# Recognizing a helical surface of EXOC6/Sec15

A surface of aromatic and aliphatic side chains interspersed with polar groups poses a double problem: a binder must fit the nonpolar shapes closely, yet avoid burying polar atoms without a partner. Here the surface belongs to an exocyst complex subunit EXOC6/Sec15 C-terminal domain-containing protein from Euteleosteomorpha, and the starting design is a 66-residue minibinder that meets it with two helices.

Target sequence: MMFEMREQYGEILLKKWNLTFRQVLDQDNFSPIPVATEEEYRQFTSQFPFQDPELDKLPFPKKLPFSEFVPRVYSQLKEFIYACLKYYEDLHLRYASTHTHTHTHTHTYNI

Starting binder: MSMVIMLFSRLIDTVKDNLKDREKENRRARKKISDDGDDDDDEEVVRVVRAQMRALSTFAADLFNN

Backbone model:
């Protein structure tokens, strides 16, 4: 029973995020992100993993090798992982509650 | 944790497939508009898609280590 609920919820999460990424991709025009200053570049690279020594050498203004698709996907992947982990924590609490509810069940069930 | 990694991998694989399909659709649309096709524009889109694929491949390592 718990394995089946885990698999069903996993499919729901995949469907939700696949739809989101489809929309992000449909709106993407493959335009490299412009970066005008070192501060803009540093702020951007602090948000997700990106290392490009050759790009570091180029003078400003310059462009990242990818479009807004990349940072948007990374942000959504963080939310996806959080949603997965929250589900497993919630399922674990529900399972633990099922095992312990019988010794105080009249108090629990009447509320 | 292995379930989360599996779901993440499936999601990334789907995103990569959709990105490849979108590149193909973009290339077909460009051929309809221009008979000669601008090779420089095609090369820029290919480079962008390659960089996006590379980024997607690295996200798992970062997100699960931090």
């Amino acid at each position: 029973m718990m394995f089946e609920m885990r698999e069903q919820y996993g499919e729901i999460l995949l469907k939700k995020w696949n739809l989101t990424f489809r929309q992000v991709l449909d709106q993407d025009n493959f335009s490299p992100i412009p970066v005008a200053t070192e501060e803009e570049y540093r702020q951007f690279t602090s948000q997700f993993p990106f290392q490009d020594p050759e790009l570091d050498k180029l003078p400003f203004p310059k462009k990242l090798p990818f479009s807004e698709f990349v940072p948007r996907v990374y942000s959504q992947l963080k939310e996806f992982i959080y949603a997965c982990l929250k589900y497993y924590e919630d399922l674990h609490l529900r399972y633990a509650s099922t095992h312990t509810h019988t010794h105080t069940h009249t108090h629990t069930y009447n509320i | 944790m292995s379930m989360v990694i599996m779901l993440f991998s499936r999601l990334i694989d789907t995103v990569k497939d959709n990105l490849k399909d979108r590149e193909k659709e973009n290339r077909r649309a460009r051929k309809k508009i221009s008979d000669d096709g601008d090779d420089d524009d095609d090369e820029e889109v290919v480079r962008v898609v390659r960089a996006q694929m590379r980024a997607l491949s690295t996200f798992a390592a970062d997100l699960f280590n931090n």

All structures and outcomes here come from computation, with no affinity measured. Each mutant is made from, and compared with, the best design so far, called the reference. Substitutions always belong to the binder, and target residues are identified as such.

## Valine in place of Arg22, tyrosine in place of Glu23, isoleucine in place of Gln52

Computed binding goes down sharply, and the mutant cannot be placed reliably. In the reference, binder Arg22 hydrogen-bonds to the backbone of target Asp28, and binder Gln52 to target Ser67. Neither aliphatic replacement can make such a bond, which may contribute.

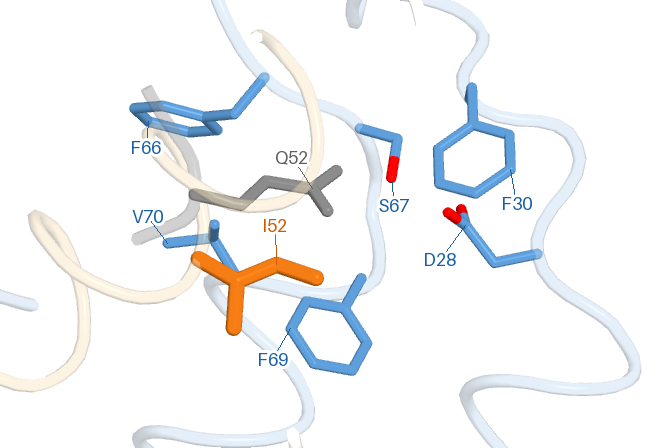
Isoleucine in place of Gln52, overlaid on the reference pose near target Ser67 and Phe69, with the old side chain gray, the new orange and target residues blue. Here and below, any dashes link polar atoms that lie close in one sampled model; some don't hold up in repeat predictions, and the text doesn't count them.

## Arginine in place of Val4, isoleucine in place of Leu7, tyrosine in place of Phe59, lysine in place of Phe64

This mutant is predicted to be strongly deleterious. Binder Val4 lies against target Cys84, Leu85 and Tyr88, and binder Phe64 against target Ile81; their charged replacements make almost no contact, probably because this patch is nonpolar. Binder Ile7 only grazes the surface, and the salt bridge from binder Arg10 to target Glu11 disappears.

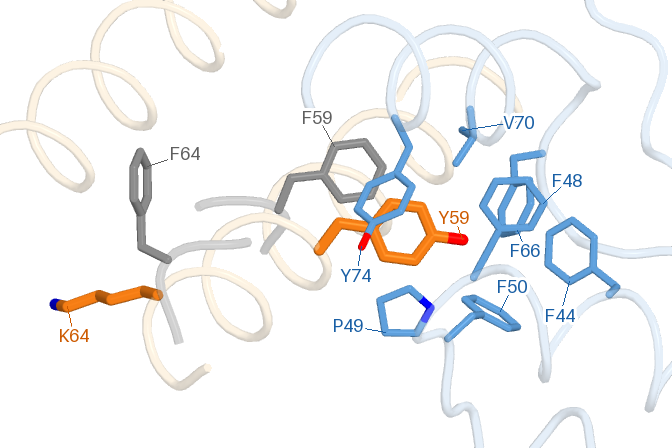
Tyrosine in place of Phe59 and lysine in place of Phe64, with target Pro49, Val70 and Tyr74.

## Isoleucine in place of Val45, asparagine in place of Gln52, serine in place of Phe59, methionine in place of Asp62

Computed binding goes down. Binder Asn52 bonds to both the side chain and backbone of target Ser67. However, the small serine loses phenylalanine's contact with target Leu77, and methionine gives up the hydrogen bond to target Tyr74. Thinner packing is a possible cause.

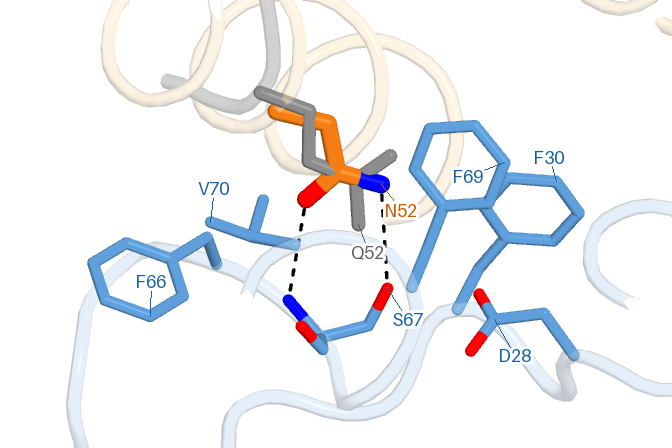
Asparagine in place of Gln52, beside target Ser67, Phe69 and Val70.

## Threonine in place of Val4 and Val48, valine in place of Phe8, leucine in place of Phe64

The combination is predicted to be neutral, so the reference stands. Binder Thr4 adds a hydrogen bond to target Glu89, while binder Val8 falls short of target Leu77, which the phenyl ring reaches. Gains and losses may cancel.

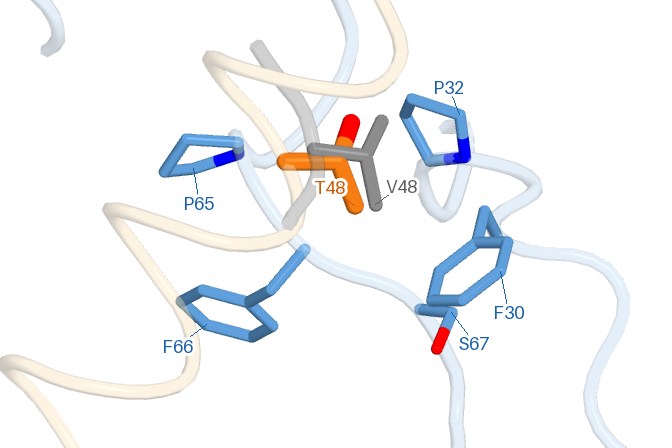
Threonine in place of Val48, near target Phe30, Pro32 and Phe66.

## Phenylalanine in place of Met3, tyrosine in place of Arg22, tryptophan in place of Asp62

These aromatic substitutions lower computed binding. Binder position 3 shifts from target Tyr88 to target Arg6. The new tyrosine still covers target Leu25 and Phe30 but lacks arginine's backbone bond, while tryptophan preserves the hydrogen bond to target Tyr74. Added ring surface alone seems insufficient.

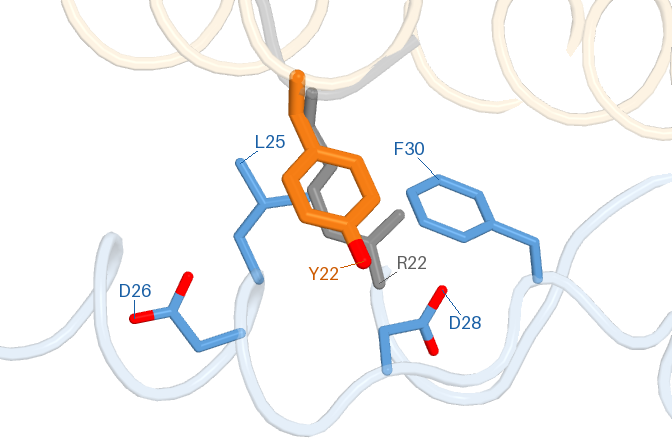
Tyrosine in place of Arg22, beside target Leu25, Asp28 and Phe30.

## Tyrosine in place of Phe8, proline in place of Arg10, histidine in place of Asn26, glycine in place of Ala55

The predicted effect is severely deleterious, and no dependable complex emerges. Proline cannot form arginine's salt bridge to target Glu11, and tyrosine would bring a hydroxyl toward target Leu77, Phe80 and Ile81. Proline and glycine may also destabilize the binder's first and second helices, respectively.

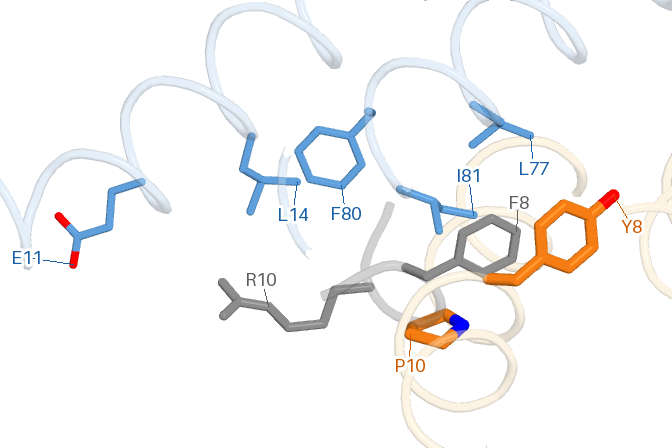
Tyrosine in place of Phe8 and proline in place of Arg10, with target Glu11 and Phe80.

## Arginine in place of Phe8, serine in place of Ala51, leucine in place of Gln52 and Phe59

Computed binding falls steeply, leaving the binder's position uncertain. Judging from the reference, arginine would put a charge against target Leu77, Phe80 and Ile81, while binder Leu52 would deprive target Ser67 of a partner.

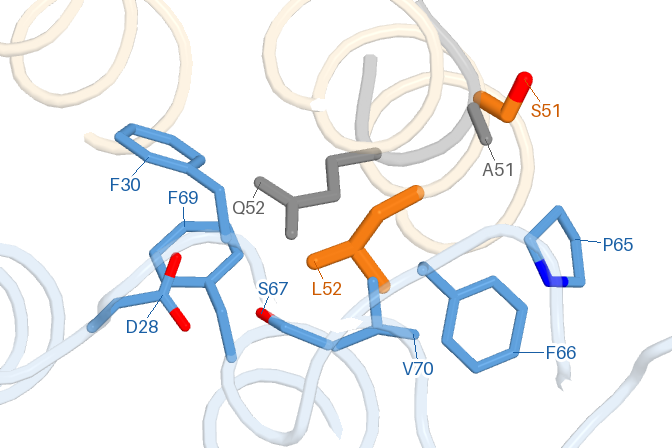
Leucine in place of Gln52 and serine in place of Ala51, overlaid on the reference pose near target Pro65 and Ser67.

## Aspartate in place of Ala55, tyrosine in place of Phe59, valine in place of Leu63

This set is predicted to be highly deleterious, and its contacts cannot be trusted. Binder Ala55 rests on target Val70, where a carboxylate would probably be costly to bury. Binder Leu63 spans target Tyr74, Leu77, Lys78 and Ile81, a reach that valine may lack.

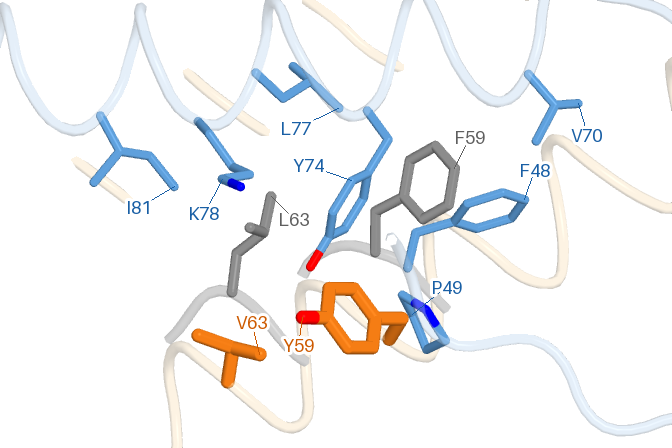
Tyrosine in place of Phe59 and valine in place of Leu63, overlaid on the reference pose near target Tyr74 and Leu77.

## Threonine in place of Val4 and Val15, isoleucine in place of Phe59 and Asp62

Computed binding goes up, and this mutant becomes the reference. Threonine resembles valine in shape: binder Thr4 stays on target Cys84, and binder Thr15 on target Phe21 and Phe69. Binder Ile59 meets target Phe48 and Tyr74, while binder Ile62 stays on target Pro49 without aspartate's hydrogen bond. Aliphatic groups may suit this ring-rich patch, although no substitution is tested alone.

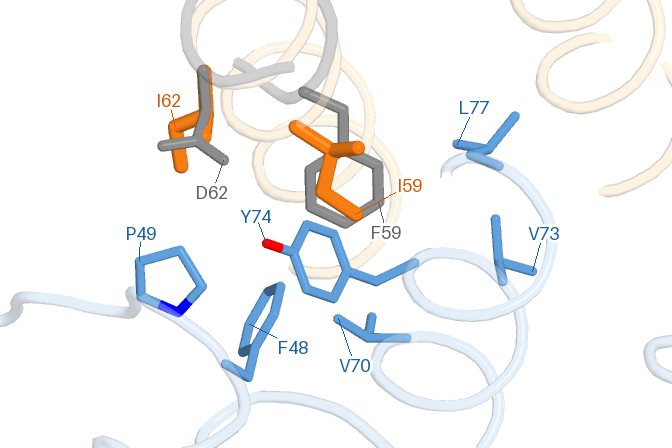
Isoleucine in place of Phe59 and Asp62, beside target Phe48, Pro49 and Tyr74.

## Phenylalanine in place of Leu11, leucine in place of Gln52, isoleucine in place of Leu56, asparagine in place of Ile62

A large drop in computed binding follows, with no credible docking arrangement. Binder Leu11 nestles among target Trp17, Asn18, Phe21, Leu77 and Phe80, where a ring may fit poorly. Binder Leu52 again offers target Ser67 no side-chain hydrogen bond.

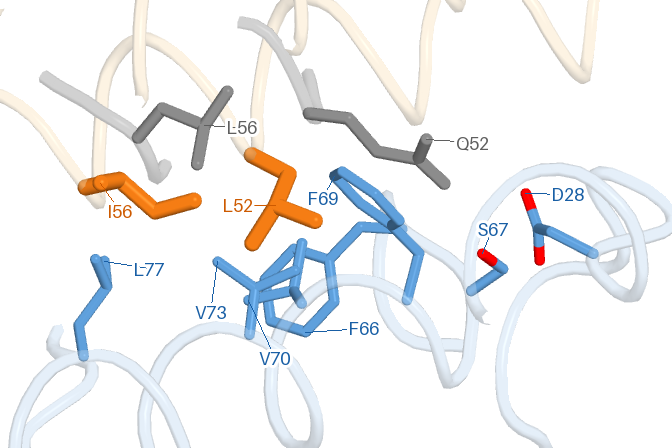
Leucine in place of Gln52 and isoleucine in place of Leu56, overlaid on the reference pose near target Ser67 and Phe69.

## Histidine in place of Leu7, glycine in place of Val48, aspartate in place of Val49

The mutant is predicted to be strongly deleterious, and its geometry is unresolved. Both reference valines lean on target Phe30, so glycine and aspartate would strip away nonpolar cover. Histidine would add polarity beside target Leu14 and Phe80.

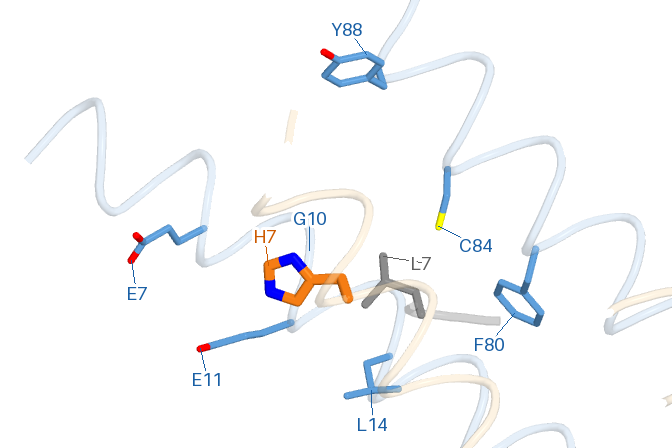
Histidine in place of Leu7, near target Gly10, Leu14, Phe80 and Tyr88.

## Phenylalanine in place of Leu11, lysine in place of Arg22, alanine in place of Val45, valine in place of Ile59

Computed binding goes far down. Binder Phe11 keeps leucine's partners, but neighboring binder Leu7 and Phe8 lose target Leu14 and Phe80, respectively, suggesting that the ring disturbs local packing. Lysine trades arginine's backbone bonds for a salt bridge to target Asp26, and alanine scarcely reaches target Phe30.

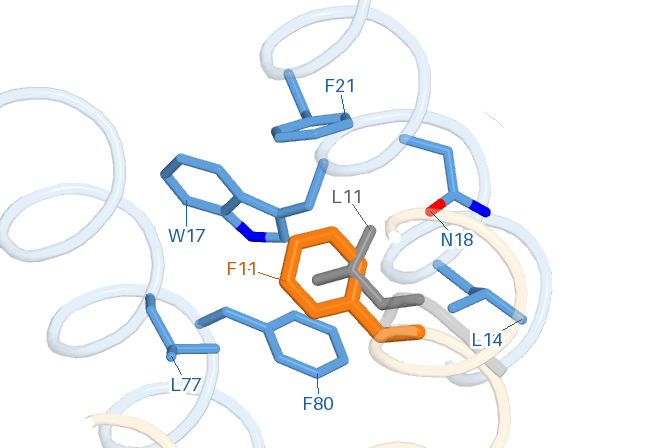
Phenylalanine in place of Leu11, among target Trp17, Phe21 and Phe80.

## Leucine in place of Thr4, methionine in place of Leu7, histidine in place of Ile62

Together these are predicted to be deleterious. Binder Leu7 touches target Gly10, Leu14, Phe80 and Tyr88, whereas methionine retains only the glycine contact. That loss may outweigh histidine's added contact with target Tyr74.

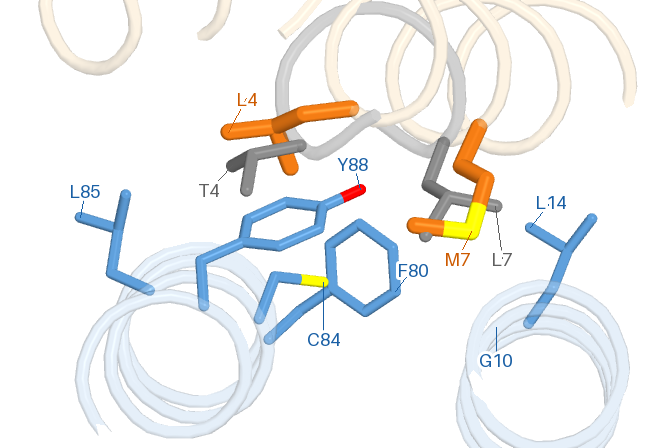
Methionine in place of Leu7 and leucine in place of Thr4, near target Gly10, Phe80 and Cys84.

## Tryptophan in place of Asn18, asparagine in place of Gln52, glutamine in place of Ala55

This mutant is predicted to be beneficial and is carried forward as the reference. Where binder Asn18 merely brushes the surface, tryptophan spreads over target Asn18, Phe21, Arg22 and Leu25. Binder Asn52 adds a backbone bond to target Ser67, and binder Gln55 extends beyond target Val70 to target Phe50 and Phe66. Broader coverage plausibly outweighs the lost bond between binder Arg22 and target Asp28, though the credit cannot be divided.

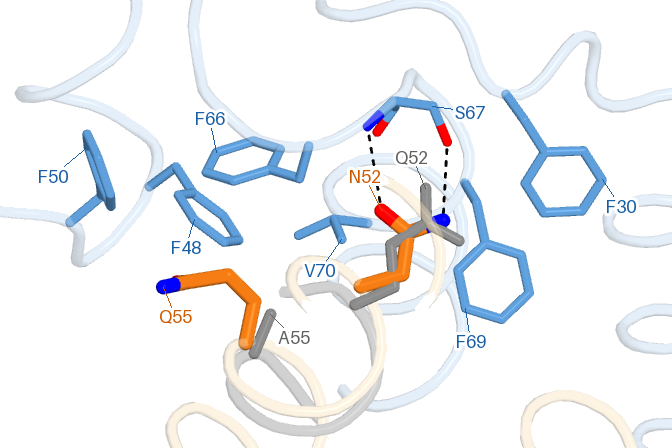
Asparagine in place of Gln52 and glutamine in place of Ala55, near target Phe50, Phe66 and Ser67.

## Valine in place of Thr15, lysine in place of Leu19, arginine in place of Leu56, asparagine in place of Leu63

Computed binding plunges, and no orientation is convincing. Valine simply restores a starting residue, so suspicion falls on the other substitutions. They would put charged or polar groups where leucines face target Phe69, Val73, Leu77 and Ile81.

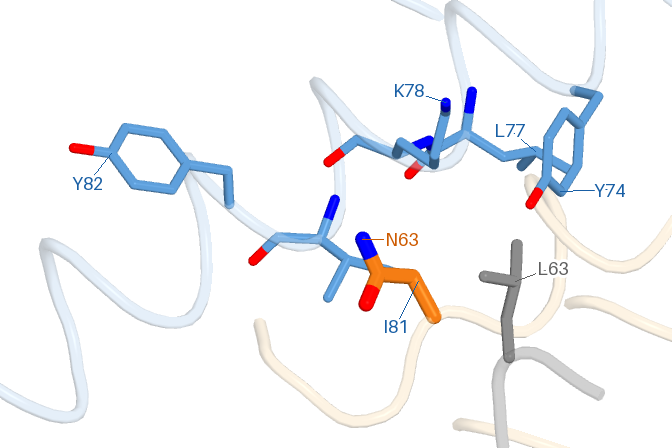
Asparagine in place of Leu63, overlaid on the reference pose near target Tyr74, Leu77 and Ile81.

## Isoleucine in place of Leu19, asparagine in place of Arg22, phenylalanine in place of Leu56

The prediction is strongly deleterious. Isoleucine retains target Phe69 and phenylalanine engages target Val73, but the short asparagine hardly reaches target Phe30, arginine's partner. Binder Asn52 also loses target Val70. These modest changes do not fully explain so large a decline.

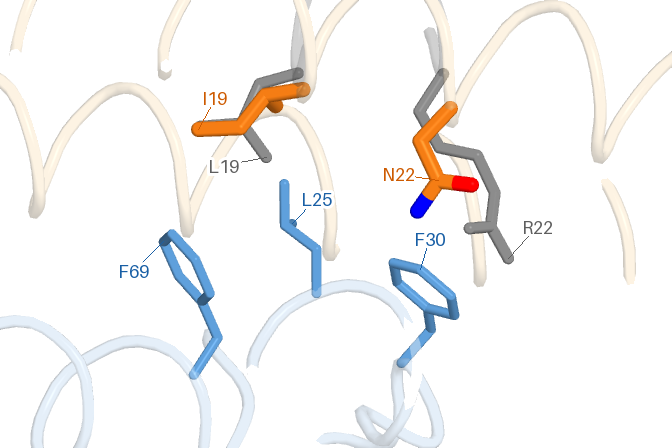
Asparagine in place of Arg22 and isoleucine in place of Leu19, with target Leu25, Phe30 and Phe69.

## Phenylalanine in place of Met3, isoleucine in place of Leu11, glutamine in place of Asn52

Computed binding goes down greatly. Target Tyr88 loses contact with binder positions 3 and 7, and binder Ile11 exchanges target Leu77 for target Leu14. Glutamine still bonds to target Ser67, as in earlier references, so altered packing along the first helix seems the likelier cause.

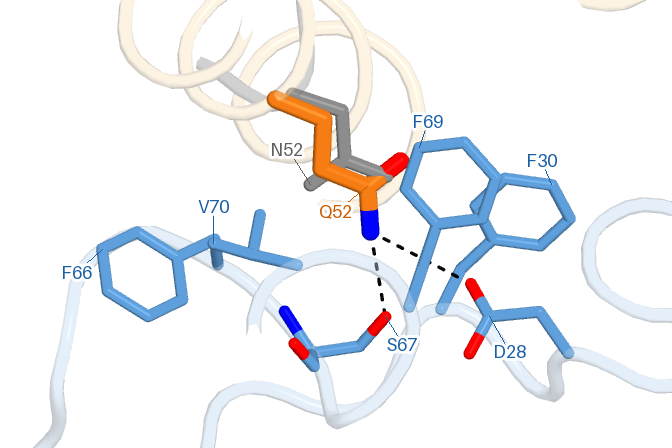
Glutamine in place of Asn52, beside target Asp28, Phe66 and Ser67.

## What the target asks of a binder

The best design overall is the mutant that introduces binder Trp18, Asn52 and Gln55 while inheriting Thr4, Thr15, Ile59 and Ile62. Its computed binding exceeds that of the start, and its interface is predicted with confidence.

Final binder: MSMTIMLFSRLIDTTKDWLKDREKENRRARKKISDDGDDDDDEEVVRVVRANMRQLSTIAAILFNN

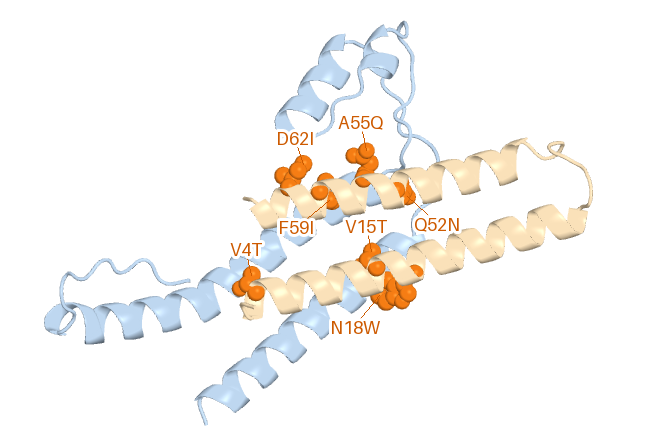
The final complex, with the target pale blue, the binder pale orange and side chains that differ from the start as orange spheres.

Because substitutions come in groups, the preferences at each position are inferences. On the binder's first helix, the predictions favor leucine at 7 and 11 and a nonpolar residue at 8, covering the surface around target Trp17, Leu77 and Phe80. They also favor keeping binder Arg10 opposite target Glu11, a broad aromatic group at binder position 18, and binder Arg22 against target Phe30.

On the second helix, they favor an amide at binder position 52 to bond with target Ser67, valines at 45, 48 and 49 around target Phe30, and glutamine at 55. Binder Ile59, Ile62 and Leu63 supply aliphatic cover around target Pro49, Tyr74 and Leu77.

The predictions disfavor charges against the nonpolar patches, aliphatic residues at binder position 52, reshaping of binder Leu7, Leu11 or Leu63, and proline or glycine within the helices. Mild polarity appears acceptable where it preserves shape, as with threonine in place of valine.